Biochemist: How does a nanobody cover a site that mixes oily helix surfaces with charged side chains and exposed backbone? The target is a MobA-like NTP transferase domain-containing protein from Micrococcales.

Target sequence: MPVDDGSVIRREYFALILAGGRSSRLHHTAPAPTPDKPLLRDSSGTLLEHSLRELSRWADVPSQRCVIVGPQDLPVPAGTTVTREDPPFSGPAAAIHAGLVAVGRLLSPQDDAGSRSEPWVYLTAADMPQSGPGFTALRKAVESTEATVDAAVGIDDHHWQPLLSLVRWSAALQAFGPDSAGASIRSRLSKLNLVEAPIPHAAGADVDTWEDAVTLGFTSVTGEEDS

Starting nanobody: EVQVVESGGGLVQPGGSLRLSCAASGFSFSFSDSLIGWYRQAPGNQHERVAIITSAGFTIYPDSVKGRFTISRDNAKNTGYLQMNSLKSEDTAVYYCATWLIQRAWSAFVYWGQGTQVTVSS

Co-folded model of the target and the binder:
Amino acid sequence: MPVDDGSVIRREYFALILAGGRSSRLHHTAPAPTPDKPLLRDSSGTLLEHSLRELSRWADVPSQRCVIVGPQDLPVPAGTTVTREDPPFSGPAAAIHAGLVAVGRLLSPQDDAGSRSEPWVYLTAADMPQSGPGFTALRKAVESTEATVDAAVGIDDHHWQPLLSLVRWSAALQAFGPDSAGASIRSRLSKLNLVEAPIPHAAGADVDTWEDAVTLGFTSVTGEEDS
Amino acid sequence: EVQVVESGGGLVQPGGSLRLSCAASGFSFSFSDSLIGWYRQAPGNQHERVAIITSAGFTIYPDSVKGRFTISRDNAKNTGYLQMNSLKSEDTAVYYCATWLIQRAWSAFVYWGQGTQVTVSS
């Protein structure tokens, strides 16, 4: 929008999707063996596929600007980056660190003639199949606020939804540094200069247990036999 | 075996300059695809990121060093650099090089050097 003295600063949006958890609560509550959460499906696809479509549709983030943090063998569209925290299962903050490093490998040079990139990253997970309107709210909050803000965090009924956040890449890499194993996402986000973005309640509805999967319509692959 | 070795630290007066070097060896993949960072730690403090440079040359600095410190890389020598100008007493710390060398295609493992002491004192 505003252009300063001959420089144009353009926000460039990426996404970082956590898809590598153990799915322990899902497996414990399911009546029969199920795949891990990102691979649970409805008639339209897996939870992971729904998450990518939400980012593409609502946030205009194509798969080439998406980083999945999870198992190497996840089925992802061509051009999607998959990475993993090392060691695996070091916690969600370590996973975010790994994803931010991978985003760093996707960034355009900052000093190209006449243009500067300001990279921003959606932080999300592959367990919120209705998340799209949340991304819209996050971007609105970032774009309508003063330039000193480093993040927007989704809020629903006074509760932070840390995996519906939009963060400045450089600030996030500082907050989620190489020492992130065992840290909580909330504790790292609270170090940022942030605004709270009200999001629709449905945007944060997630699959954690089998009851959640039933409620949101994401039964196992074996549960879908007819068109 | 992956090795990361810092050099270039020392004692300098306020307003002076130092250039730190970070040499990497023993890795399986190209250095040019790595991210390189400099962190510092003063006694009793946590590590502070002072610079990152990406494979494509995108750089970031915290406000405390912006305009005074410059990170760069020489991929032919597998080396990163931190040029530190206009040094202040509060820059006194052990400086560590962090490299995200690609040793496995899907890992984001970070390799640290041993650290080099920088002391800014009159």

Structural biologist: We can compare each variant with the template, the best design so far. All structures and outcomes here are computed, without experimental confirmation. Numbering runs sequentially along each chain, with no antibody scheme.

Biochemist: How does W to G at position 106 rank against the template?

Structural biologist: Far below it in predicted binding. In CDR3, W106 rests against target Q72, while its backbone hydrogen-bonds to target T83 and R84. With glycine, no reliable complex emerges, perhaps because the loop becomes too flexible.

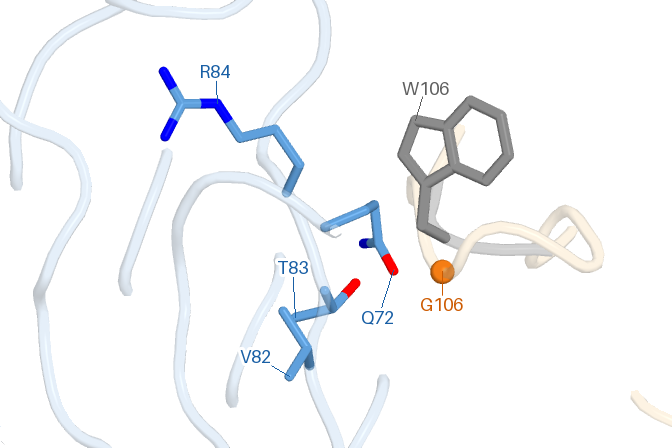
W to G at 106 near target Q72, T83 and R84, with the old side chain gray, the new orange and target residues blue. Dashes in these pictures mark polar contacts in a single prediction; the text follows the consensus of the predictions, so the two can differ.

Biochemist: Do I to M at 60 and V to I at 110 make binding tighter or looser?

Structural biologist: Much looser, as predicted. I60 in CDR2 sits against target W169 and S170, whereas V110 in CDR3 only grazes target P178. The variant's placement is uncertain, and neither edit can be blamed alone.

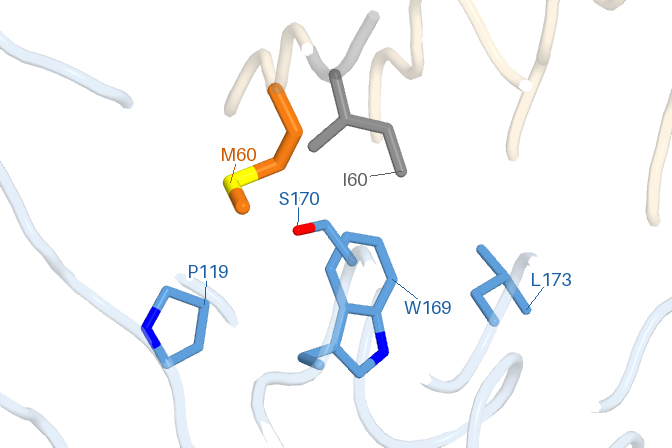
I to M at 60 beside target W169 and S170.

Biochemist: Is I to Y at 60 positive, negative or null for affinity?

Structural biologist: Strongly negative in the prediction, with no dependable binding arrangement. The spot beside target W169 and S170 may suit a compact, branched hydrocarbon better than a large ring.

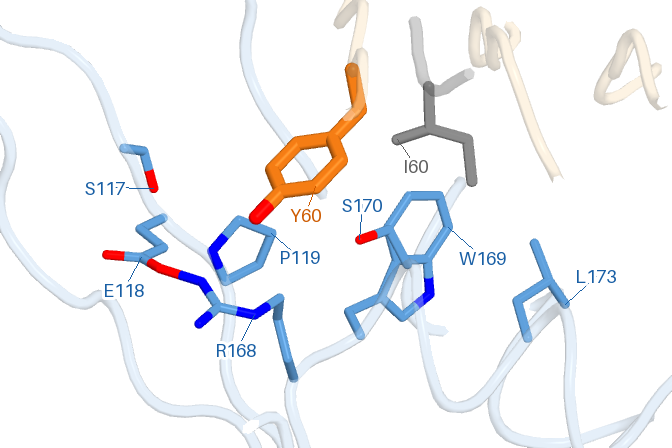
I to Y at 60 near target P119, W169 and S170.

Biochemist: Where does F to Y at 58 with I to F at 102 land?

Structural biologist: Above the template in predicted binding, so both edits carry forward. In CDR2, Y58 keeps target L107, P119 and W169 but loses Q110. In CDR3, F102 extends the packing from target R105 to V101 and A102. Binder D33 gains a salt bridge to target R105, although binder A108 loses its packing and W106 a backbone bond. Broader helix coverage may help, but the edits aren't separated here.

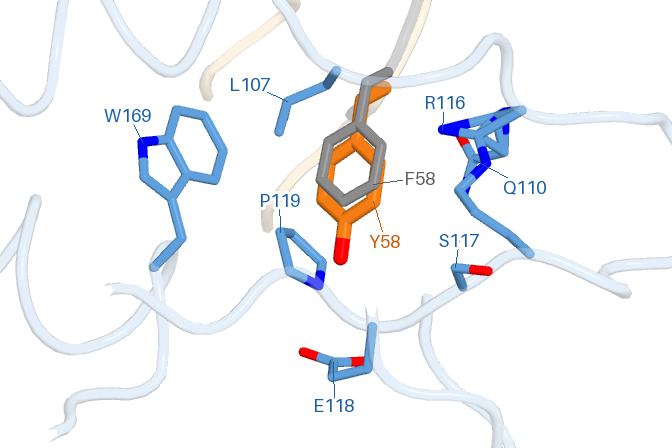
F to Y at 58 among target L107, P119 and W169.

Biochemist: Is it true that I to K at 60 leaves binding unaffected?

Structural biologist: No, predicted binding drops sharply, and the nanobody finds no convincing position. Lysine probably brings a poorly accommodated charge to where isoleucine covers target W169 and S170.

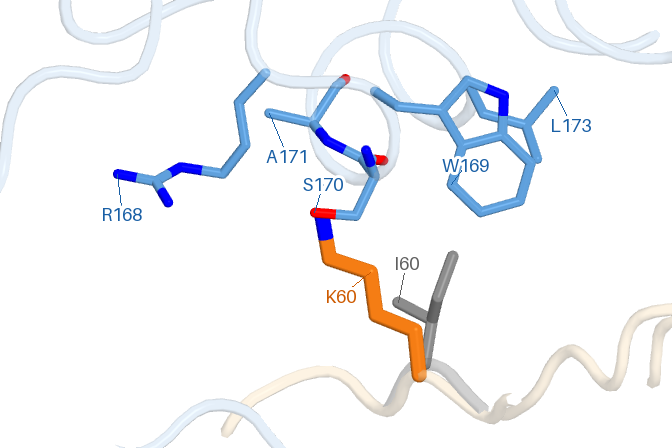
I to K at 60, laid onto the template's pose near target W169 and S170.

Biochemist: What's the verdict on I to Y at 52 with Y to R at 58?

Structural biologist: Unfavorable, with far weaker predicted binding. In the template's CDR2, I52 brushes target L173 and Y58 lies against target L107, P119 and W169. Added bulk or a charge on that oily patch could be responsible, but the modelled complex is too uncertain to tell.

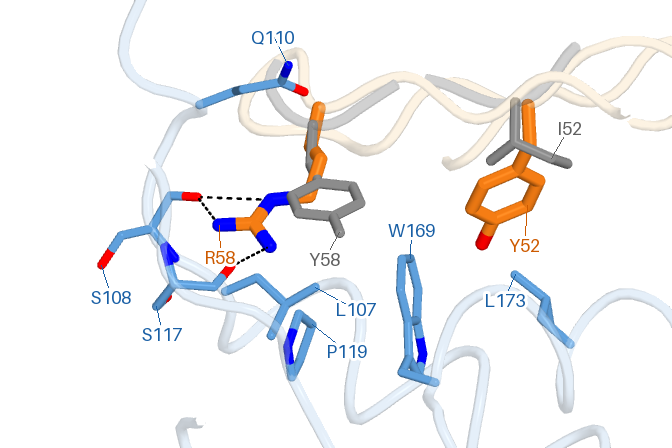
I to Y at 52 and Y to R at 58 near target L107, W169 and L173.

Biochemist: How would you rank W to V at 100 with F to Y at 102?

Structural biologist: Far below the template, with no trustworthy complex predicted. W100 in CDR3 hydrogen-bonds to target H97 and covers H97, V101 and P178. Valine lacks that reach and hydrogen-bond donor, while tyrosine adds a hydroxyl to the ring facing target V101, A102 and R105. Either could hurt.

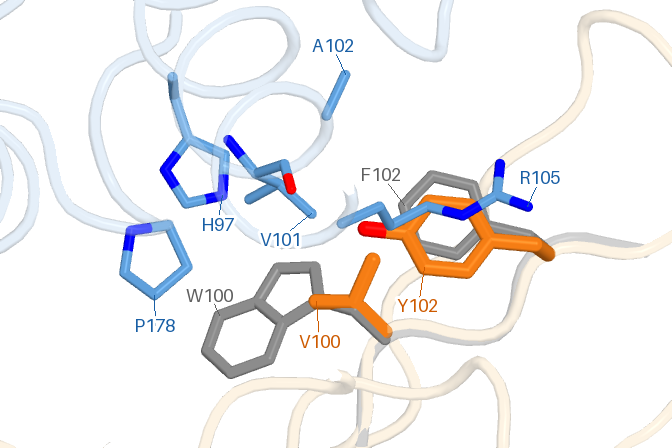
W to V at 100 and F to Y at 102, laid onto the template's pose near target H97, V101 and R105.

Biochemist: Is binding tighter or looser with W to Y at 100 and W to L at 106?

Structural biologist: Predicted to be looser. Binder Y100 keeps the hydrogen bond to target H97 and the packing on H97 and V101, but loses P178. Binder L106 still meets target Q72 and T83. The smaller side chains may simply bury less surface.

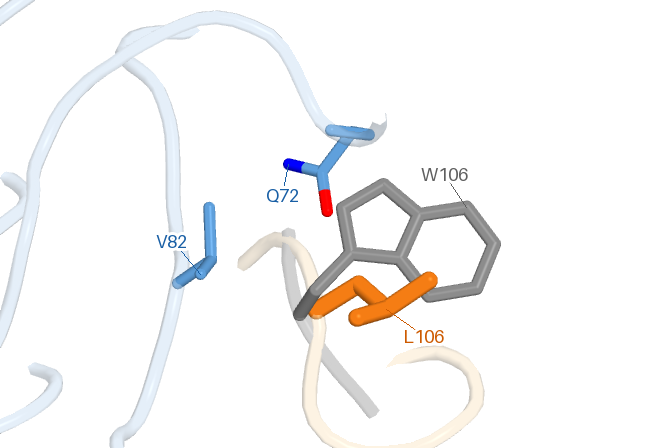
W to L at 106 beside target Q72 and V82.

Biochemist: Rate S to D at 107 with F to P at 109 for affinity.

Structural biologist: Strongly negative, as modelled, with no settled pose. In the template's CDR3, S107 skims target T83 and R84, and F109 leans on target D86. Aspartate might be repelled by that acidic residue, or proline might distort the loop.

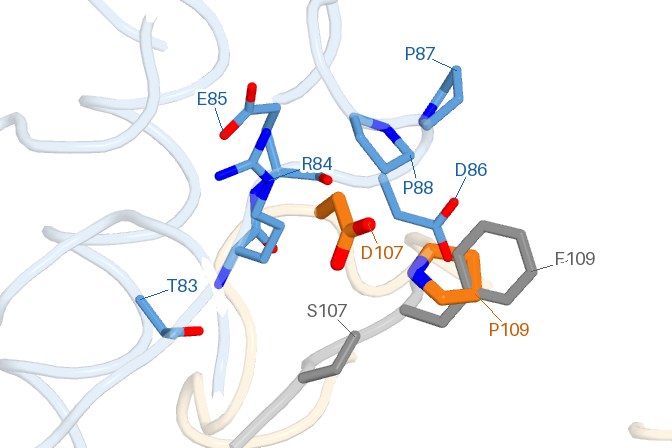
S to D at 107 and F to P at 109, laid onto the template's pose near target T83, R84 and D86.

Biochemist: Where does I to L at 60 with F to I at 102 fall?

Structural biologist: Below the template in predicted binding. Binder L60 still contacts target W169 and S170. Binder I102 keeps target R105 but gives up V101 and A102, and binder D33 loses its salt bridge. That supports a role for the ring at 102, though leucine may also cost something.

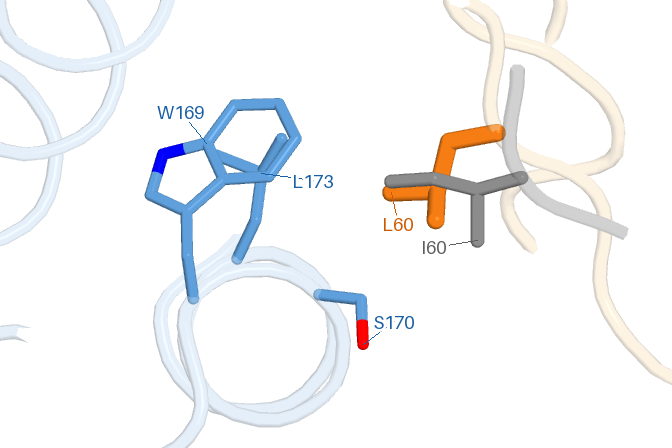
I to L at 60 beside target W169, S170 and L173.

Biochemist: Does A to G at 56 leave binding unchanged?

Structural biologist: No, predicted binding rises greatly, and this becomes the template. Either residue at this CDR2 position makes only glancing contact with target L107 and P109. Elsewhere, binder Y58 gains a hydrogen bond to the target's S117 backbone and binder W106 reaches target R84, while framework Y39 leaves target P178. Glycine may let the loop settle differently, but its own contacts don't explain the gain.

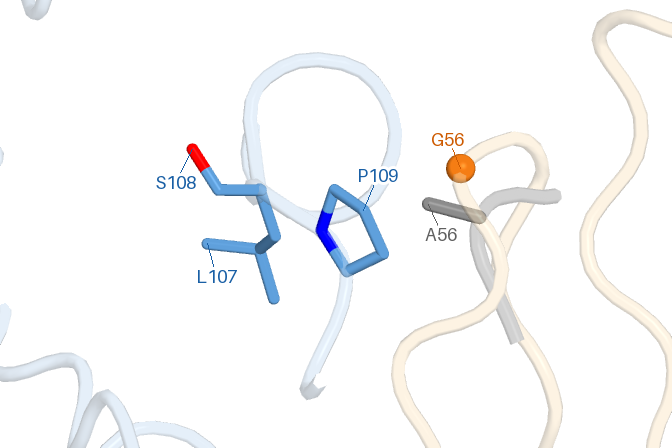
A to G at 56 beside target L107, S108 and P109.

Biochemist: And the verdict on W to Y at 106 with F to R at 109?

Structural biologist: Favorable: predicted binding improves, and both edits join the template. Binder Y106 keeps target Q72, T83 and R84, adds P71 and V82, and hydrogen-bonds to the backbone of G70 and Q72. Binder R109 replaces packing against target D86 with a salt bridge, plausibly a better match for a carboxylate. Binder Y58 and T59 lose contact with target Q110. Neither edit can claim the gain alone.

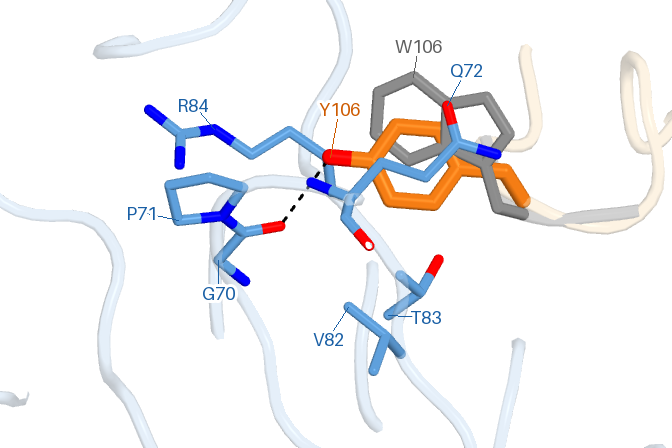
W to Y at 106 among target G70, P71, Q72 and V82.

Biochemist: How does G to F at 56 with Y to I at 58 rank?

Structural biologist: Far below the template, with no credible pose predicted. Phenylalanine may crowd target L107 and P109, which glycine scarcely meets. Isoleucine removes both the ring lying on target P119 and W169 and the hydroxyl available to target S117.

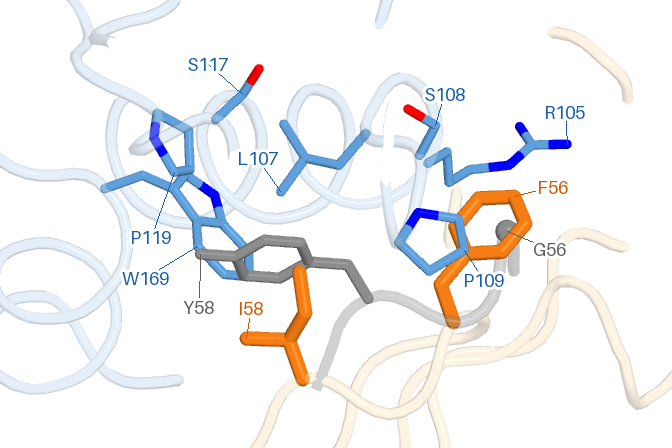
G to F at 56 and Y to I at 58 near target L107, P109 and W169.

Biochemist: Does Y to N at 106 tighten or loosen binding?

Structural biologist: Neither; it is predicted to bind about as well, and the template keeps Y106. Asparagine loses the ring's packing and its bonds to target G70 and Q72, but keeps the bond to T83 and adds others to R105 and the V82 backbone. Binder D33 and A105 lose their bonds to target R105. The new polar contacts may offset these losses.

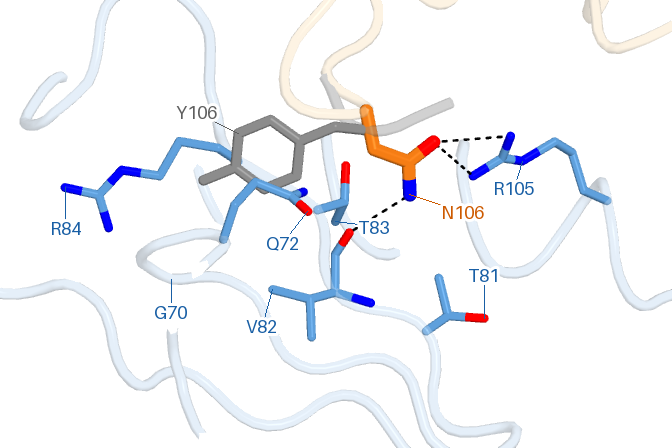
Y to N at 106 near target V82, T83 and R105.

Biochemist: Is Y to F at 58 positive, negative or null?

Structural biologist: Most likely null for predicted affinity, so Y58 stays. Phenylalanine loses the hydrogen bond to target S117 but still covers L107, P119 and W169, while binder T59 regains hydrogen bonds to target Q110. The ring seems to matter more than its hydroxyl.

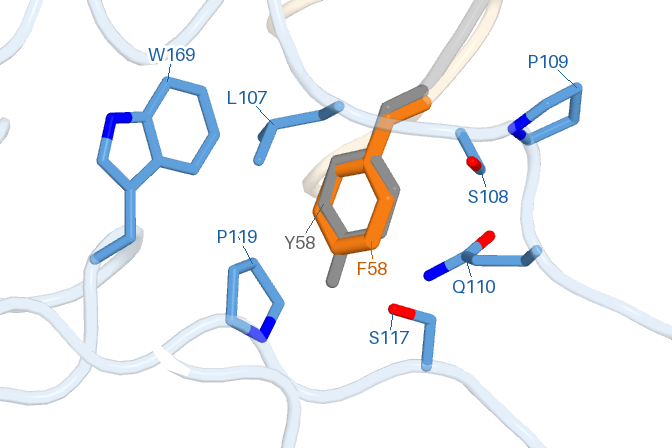
Y to F at 58 among target L107, S117, P119 and W169.

Biochemist: Which design is best overall?

Structural biologist: The one carrying G56, Y58, F102, Y106 and R109, predicted to bind far better than the start.

Its sequence: EVQVVESGGGLVQPGGSLRLSCAASGFSFSFSDSLIGWYRQAPGNQHERVAIITSGGYTIYPDSVKGRFTISRDNAKNTGYLQMNSLKSEDTAVYYCATWLFQRAYSARVYWGQGTQVTVSS

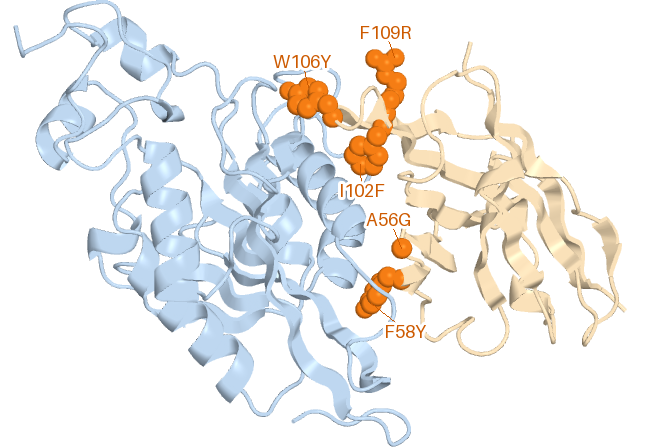
The final complex, with the target pale blue, the binder pale orange and side chains that differ from the start as orange spheres.

Biochemist: What does this target want from a binder?

Structural biologist: In CDR2, the predictions favor glycine at 56, tyrosine or phenylalanine at 58 against target L107, P119 and W169, and isoleucine at 60. In CDR3, they favor W100 and F102 along the target helix bearing H97, V101 and R105, and R109 opposite target D86, though that evidence comes from paired edits. Position 106 accepts tyrosine or asparagine, both able to hydrogen-bond to target backbone.

They argue against glycine at 106 and against tyrosine or lysine at 60. Less certainly, because the edits come in pairs, they also disfavor bulk at 56, losing the ring at 58, shrinking 100, and aspartate at 107 with proline at 109.